Minibinder against a Longispora anti-sigma factor antagonist: mutant notes

This site asks a binder to solve two problems at once. Its middle is greasy, built from leucine, valine, methionine and alanine side chains with a tryptophan at one edge, and it rewards close-fitting nonpolar groups. Around it lie arginine, lysine and glutamate, plus a turn whose backbone can still take hydrogen bonds. A binder must bury grease in the middle and match charge at the rim without confusing the two.

The target is an anti-sigma factor antagonist from Longispora, possibly one domain of it. The binder is a 75-residue minibinder that meets it with two helices. All structures and all shifts in binding described here come from computation; none has been measured at the bench.

Target sequence: MAQWGIDETGLTIGFDDRDGCRVLTLTGVMDLAMLGAQERELIGLASGAPGRATVIDLSGVQFCDSTGLGVLVRAAKSLWELGGSLCLAAAQPWVQKIIVTSGMHLAIPLHPTPESARAAAIAAVARLDADETPTG

Starting design, the first baseline: PSPVEELDRAAALNEQNWQQLLAELVEFVREQGRREGNEERADRIIAEIRELHRAQPEASERLVAALRRYLLAQQ

Folding the sequences together gives this model.
């Protein structure tokens, strides 16, 4: 019997900008209910980070399935196409397990805290900016 | 459709979503490798992602996702 607390409970997305990094705080459930408006909101916020460095704080996410992971991949791709970087932080054990077993952490870094994720995202953008320096 | 058919359909949809996730991850890593000029590193990462998907502990994740999709489709 599955006792995950699965329901259509929505996802709340907040954010805070600090020192060139946007931290998106997600609370609730990441599943097929995100498709559409919430996915567009998440991607828009992630891609709008002032320094192109974005952290998604997963500490409030109690459930995430393969659909939710797909939204994270698409957000990372969107940000990368703008010369940005996305890192994940503070996943609860089940969510960490599916991130790791999916292999997503190999392409989108997962950190234990938002602070370490923020440092990594800022460093990644700095590397991208150095590589994009025009040559005369 | 019977309850068994509904569960089978939900399981098939979950498998499709998991395969779609794999495809999207691989594409993302491949594009990064091309743009950064390090396709060998990208190939190593892709190989590990594919291995993890083969080893996925699928029963609980697939069942939960499938049942959730089934229940949401009832609305």
């Amino acid at each position: 019997m599955a006792q995950w607390g699965i329901d259509e409970t929505g996802l709340t997305i907040g954010f805070d900008d600090r020192d060139g990094c946007r931290v998106l705080t997600l609370t609730g459930v990441m599943d097929l209910a995100m498709l559409g408006a919430q996915e567009r909101e998440l991607i828009g916020l992630a891609s709008g980070a002032p320094g192109r460095a974005t952290v998604i704080d997963l500490s409030g996410v109690q459930f995430c399935d393969s659909t939710g992971l797909g939204v994270l991949v698409r957000a990372a791709k969107s940000l990368w196409e703008l010369g940005g970087s996305l890192c994940l932080a503070a996943a609860q054990p089940w969510v960490q397990k599916i991130i790791v077993t999916s292999g997503m952490h190999l392409a989108i870094p997962l950190h234990p805290t938002p602070e370490s994720a923020r440092a990594a995202a800022i460093a990644a953008v700095a590397r991208l900016d150095a590589d994009e320096t025009p040559t005369g | 459709p019977s309850p068994v058919e509904e569960l089978d359909r939900a399981a098939a949809l979950n498998e499709q979503n998991w395969q779609q996730l794999l495809a999207e991850l691989v594409e993302f890593v491949r594009e990064q490798g091309r743009r950064e000029g390090n396709e060998e590193r990208a190939d190593r990462i892709i190989a590990e992602i594919r291995e993890l998907h083969r080893a996925q502990p699928e029963a609980s994740e697939r069942l939960v996702a499938a049942l959730r999709r089934y229940l949401l489709a009832q609305q």

In the starting model, binder helix 1 supplies Trp18, Leu21, Glu24, Leu25, Glu27, Phe28, Gln32 and Arg35, which run along the target from Ser66 to Trp80 and across to Met104 and Ala107. Binder helix 2 supplies Glu48, Ile49, His53 and Gln56, which face the target's stretch from Thr101 to Leu106.

The first mutant combines L21R, E24N and E61A, and it is predicted to weaken binding. In the baseline, Leu21 packs on target Leu69 and Glu24 forms a salt bridge with target Arg74, while Glu61 has no steady contact. The mutant's modelled placement is too uncertain to read new contacts. A likely reason is charge: Arg21 puts a positive group near Arg74 just as Glu24 gives up its negative one. The baseline stays.

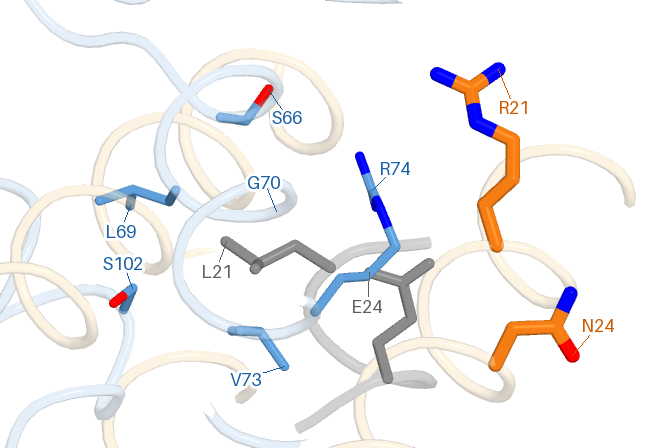
Close-up of L21R and E24N laid onto the earlier pose, with old side chains gray, new ones orange and target residues, including Leu69 and Arg74, blue. These views use one predicted model apiece and draw its polar contacts as dashes; the text counts only contacts that most of the models share.

The mutant F28E, L67I, L72M is predicted to bind more weakly. Phe28, on helix 1, lies against target Ala76, Lys77, Trp80 and Ala107; Leu67 and Leu72, on helix 2, have no steady target contact. The model no longer settles on a reliable arrangement. Glutamate probably suits this largely nonpolar pocket poorly, though the three changes are not separated. The baseline is unchanged.

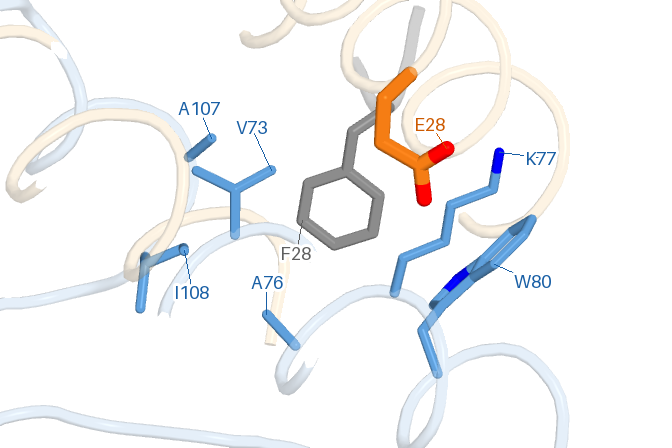
Close-up of F28E laid onto the earlier pose, near target residues Ala76, Lys77, Trp80 and Ala107.

With R35K, E36Q and L72I together, predicted binding is about level with the baseline. Arg35 packs on target Trp80 and Lys35 does the same, so the likely reason is that either long, positively charged chain can cover the ring. Gln36 only grazes Trp80 and Leu128, and residue 72 stays clear of the target. None of the three is carried forward.

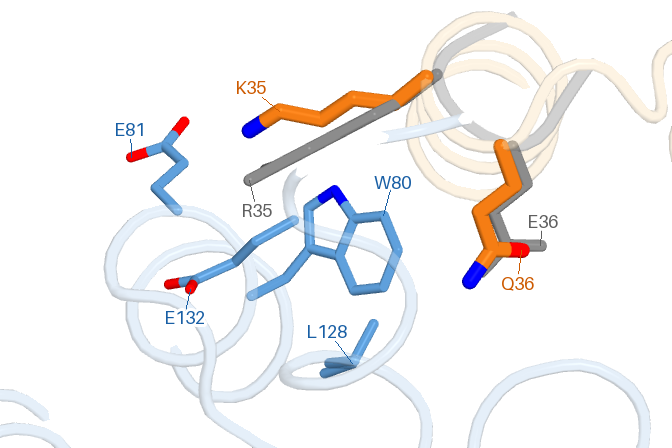
Close-up of R35K and E36Q beside target residues Trp80, Glu81, Leu128 and Glu132.

L25D is a single change, and it is predicted to weaken binding. Leu25 sits mid-helix 1 and packs on target Met104. With Asp25 the model loses a dependable pose. The inference is simple: a short, charged side chain is a poor partner for a greasy methionine. Leu25 stays in the baseline.

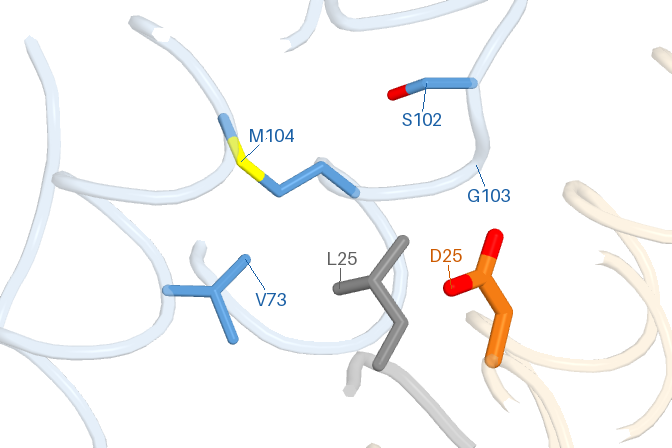
Close-up of L25D laid onto the earlier pose, near target residues Val73, Gly103 and Met104.

The mutant W18D, Q32R, L52A is predicted to bind about as well as the baseline. Trp18 packs on target Ser66 and Ser102; Asp18 instead hydrogen-bonds to Ser66. Arg32 keeps the packing on Trp80 and adds a hydrogen bond to the backbone of Ala107. Ala52 touches the Thr101 to Gly103 stretch as lightly as Leu52 touched its neighbors. The pose shifts, and Phe28 loses Ala107. Gains and losses may offset one another, and the baseline is kept.

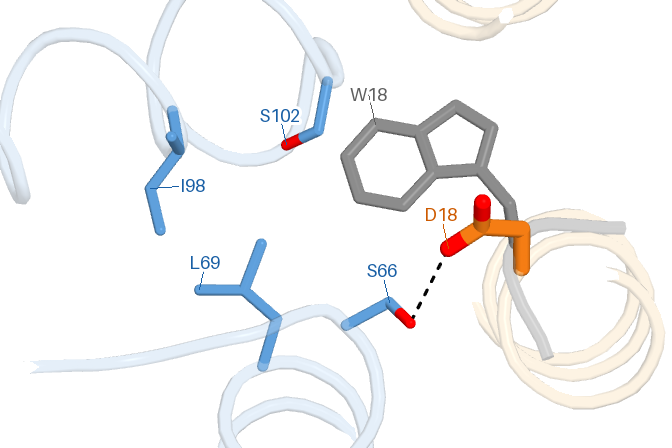
Close-up of W18D near target residues Ser66, Leu69, Ile98 and Ser102.

E27K, Q56M and R68A together are predicted to weaken binding. Glu27 makes a salt bridge with target Lys77, and Gln56 hydrogen-bonds to the backbone of Thr101; Arg68 has no steady contact. The new pose cannot be trusted in detail. Lys27 would set like charge against Lys77, a plausible cause, but Q56M could contribute too. The baseline holds.

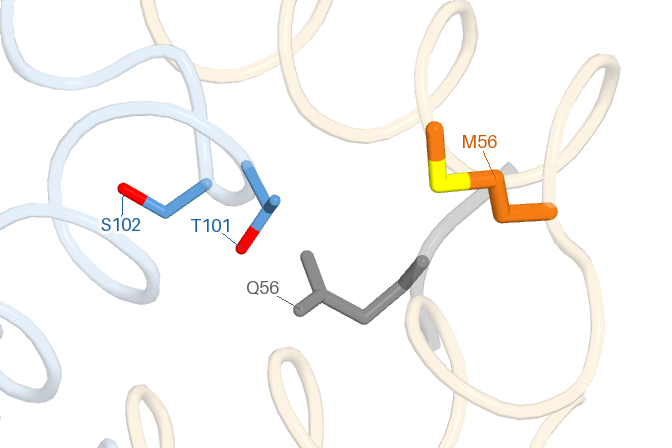
Close-up of Q56M laid onto the earlier pose, near target residues Thr101 and Ser102.

The mutant E48W, E61M, Q75Y is also predicted to bind more weakly. Only position 48, on helix 2, has a steady target contact in the baseline, where Glu48 packs on Leu106. The mutant gives no reliable view of Trp48. Its bulk may be hard to fit there, but the other two changes cannot be excluded. The baseline does not move.

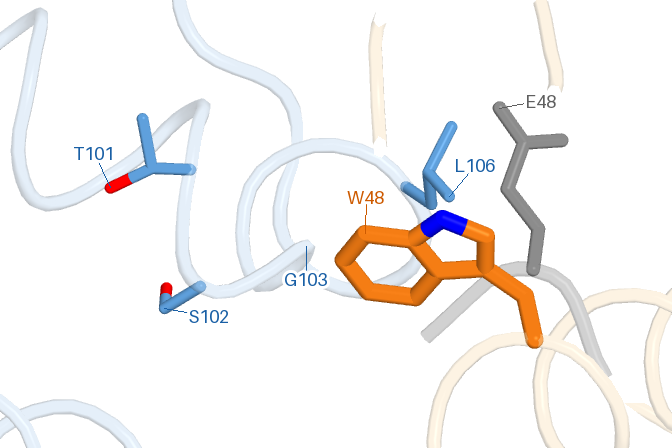
Close-up of E48W near target residues Thr101, Ser102, Gly103 and Leu106.

Q32R, D43E and Q56R together are predicted to strengthen binding by a large margin. Arg32 still packs on target Trp80 and gains a hydrogen bond to the backbone of Ala107. Arg56 packs on Thr101 where Gln56 had hydrogen-bonded to its backbone, and residue 43 remains away from the target. Leu21 now reaches Ser66 and Glu36 hydrogen-bonds to Trp80, while Phe28 loses Ala107. Arginine's extra length may help, but the credit cannot be divided. All three changes enter the baseline.

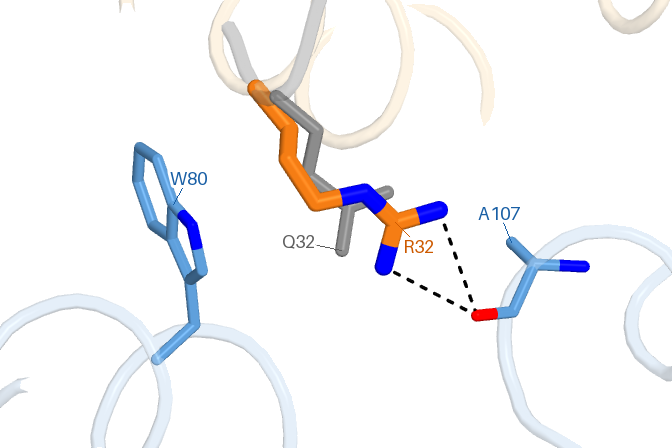
Close-up of Q32R near target residues Trp80 and Ala107.

On this new baseline, L25D, L52V and L63Q together are predicted to weaken binding greatly. Leu25 packs on Met104, Leu52 lightly touches several residues between Val100 and Leu106, and Leu63 has no steady contact. No firm pose survives. The buried charge of Asp25 is a likely contributor, given the earlier single mutant. The baseline remains.

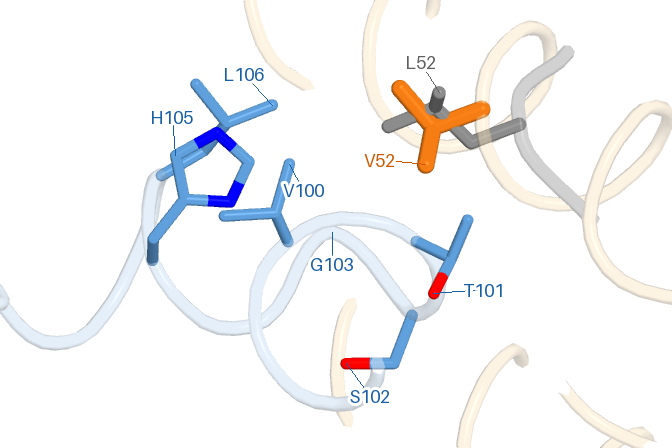
Close-up of L52V near target residues Val100, Thr101, Gly103, His105 and Leu106.

H53N, made alone, is predicted to bind more tightly. Position 53 is on helix 2, facing Ser102. Both His53 and Asn53 pack on that serine and hydrogen-bond to its backbone, so the listed contacts do not explain the gain. Asparagine's smaller size may ease the fit. H53N joins the baseline.

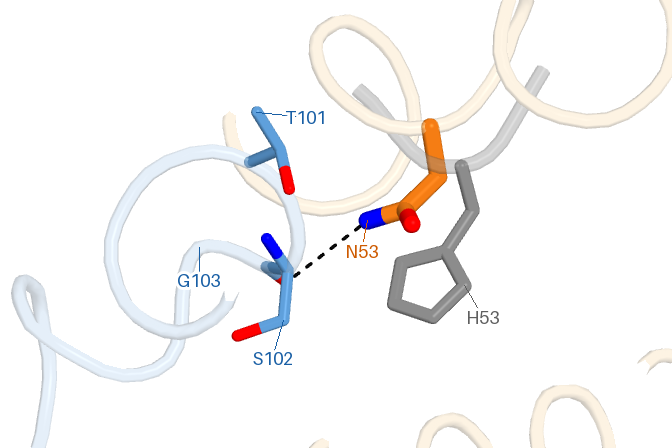
Close-up of H53N near target residues Thr101, Ser102 and Gly103.

Three tyrosines arrive together in W18Y, L25Y, L52Y, and this mutant is predicted to bind far more weakly. The baseline has Trp18 on Ser66 and Ser102, Leu25 on Val73 and Met104, and Leu52 in light contact near Gly103. The mutant's pose is too unsure to interpret. Tyrosine is bulkier than leucine, so crowding at 25 and 52 is plausible. The baseline is retained.

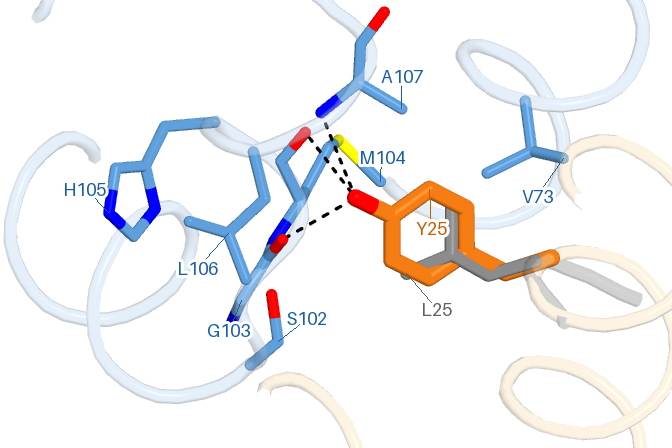
Close-up of L25Y near target residues Val73, Gly103, Met104 and Ala107.

The mutant R41E, P57R, L72E is predicted to strengthen binding by a large margin. All three positions are on helix 2, and none has a steady target contact before or after. Elsewhere, Ile45 gains packing on target Leu106 and Arg56 on Thr101, while Asn53 loses its packing on Ser102. Since proline disfavors the interior of a helix, P57R may steady helix 2, but no variant isolates it. All three changes are carried forward.

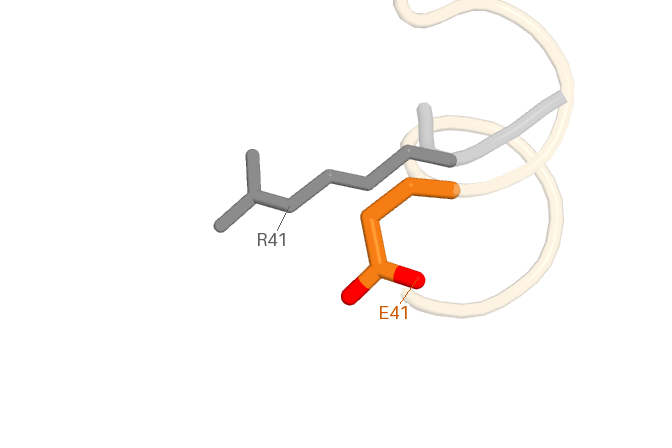
Close-up of R41E, with no target residue close enough to be drawn.

N17T, E48W and L52H together are predicted to weaken binding. This pose can be read: Thr17 packs on target Ser66, Trp48 still packs on Leu106, and Glu24 packs on Arg74. His52, however, grazes only Val100 and Thr101, a narrower reach than Leu52 had. Swapping a nonpolar side chain for a polar one may cost something there, though the contacts leave much unexplained. The baseline stands.

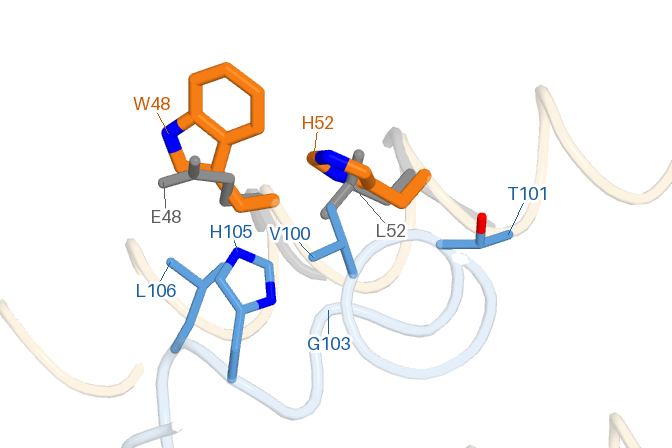
Close-up of E48W and L52H near target residues Val100, Thr101, Gly103, His105 and Leu106.

The mutant L21I, E24R, L25Y is predicted to bind far more weakly. Tyr25 actually gains contacts, packing on Val73, Gly103, Met104 and Ala107 and hydrogen-bonding to the backbone of the last three. Ile21 trades Leu69 for Gly70, although Trp18 picks up Leu69. Arg24 loses the salt bridge with Arg74, and like charge is a reasonable suspect. On helix 2, Ile49 and Arg56 lose their packing. The baseline is kept.

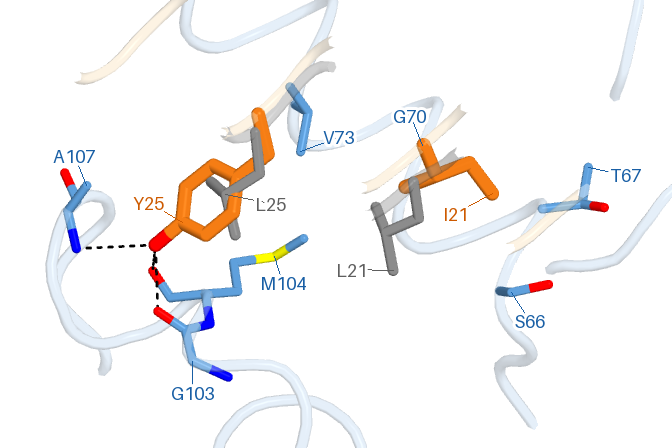
Close-up of L21I and L25Y near target residues Ser66, Gly70, Val73, Gly103, Met104 and Ala107.

L21R, R32L and L52Y make another mutant predicted to weaken binding greatly. Arg21 still packs on Ser66 but lies close to target Arg74, and that like charge is a likely cost. Leu32 keeps Trp80 but loses the bond to Ala107's backbone. Tyr52 packs broadly from Val100 to Leu106, yet Leu25 loses Val73 and Glu36 loses its bond to Trp80. None of these changes is adopted.

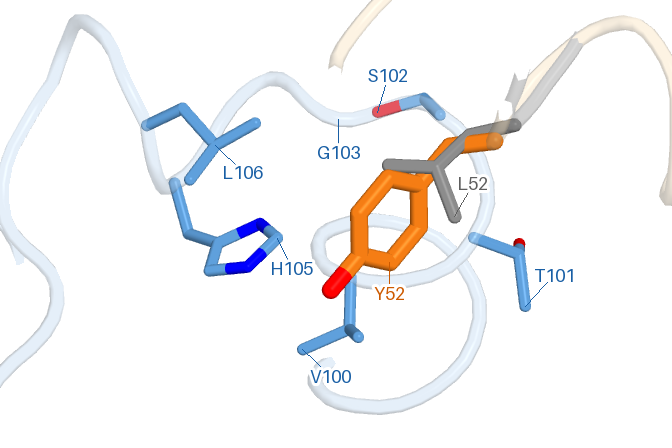
Close-up of L52Y near target residues Val100, Thr101, Gly103, His105 and Leu106.

R32I, a single change, leaves predicted binding roughly where it was. Ile32 packs on Trp80 as Arg32 does, but without the hydrogen bond to Ala107's backbone. Arg35 gains one to the backbone of Trp80, while Leu25 loses Val73 and Glu27 loses its salt bridge with Lys77. The shared nonpolar contact with Trp80 may be enough to hold position 32. Arg32 stays.

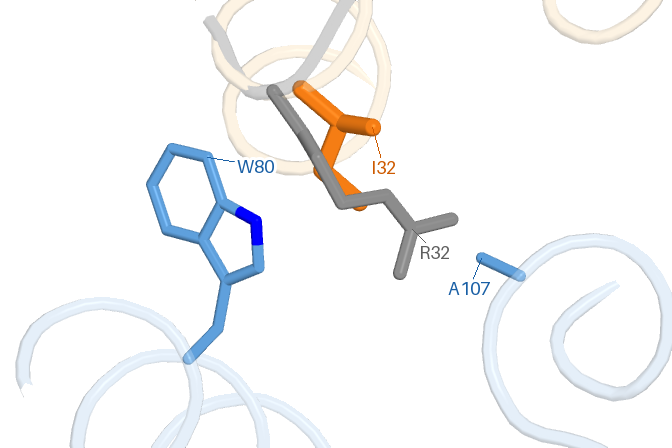
Close-up of R32I near target residues Trp80 and Ala107.

The best design overall is therefore the baseline carrying Q32R, D43E, Q56R, H53N, R41E, P57R and L72E, predicted to bind far more tightly than the start.

Final design: PSPVEELDRAAALNEQNWQQLLAELVEFVRERGRREGNEEEAERIIAEIRELNRARREASERLVAALRRYLEAQQ

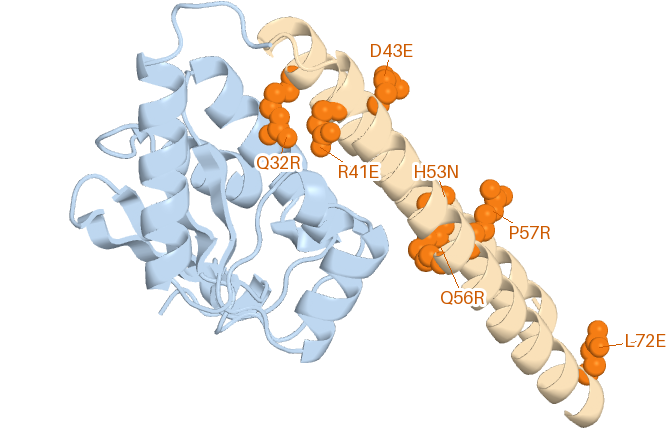
The whole final complex, with the target pale blue, the binder pale orange and the side chains that differ from the start shown as orange spheres.

What this target wants, as far as the predictions show, is a helix 1 with a greasy face and acidic flanks. The clearest position is 25: they favor leucine against Val73 and Met104, since aspartate alone weakens binding and tyrosine appears only in much weaker mutants, even when it makes more contacts. Leucine at 21 and phenylalanine at 28 look worth keeping for the same nonpolar surface, though their replacements were always tested in company. Glutamates at 24 and 27 suit Arg74 and Lys77; basic residues there occur only in weaker combinations, but the salt bridge at 27 can vanish from the model at little cost.

Over Trp80, position 35 accepts arginine or lysine, and 32 accepts arginine or isoleucine. Position 18 seems flexible, since aspartate was tolerated in one combination. On helix 2, asparagine is favored over histidine at 53, while arginine at 56 arrived with a large gain it cannot claim alone. Tryptophan at 48 and tyrosine at 52 appear only in weaker mutants, so adding bulk there is a doubtful bet.

The predictions advise against putting acid into the greasy center, placing positive charge beside Arg74 or Lys77, and judging a change by its number of contacts. They also favor attention to helix 2 positions that never touch the target, where a group of changes brought a large predicted gain.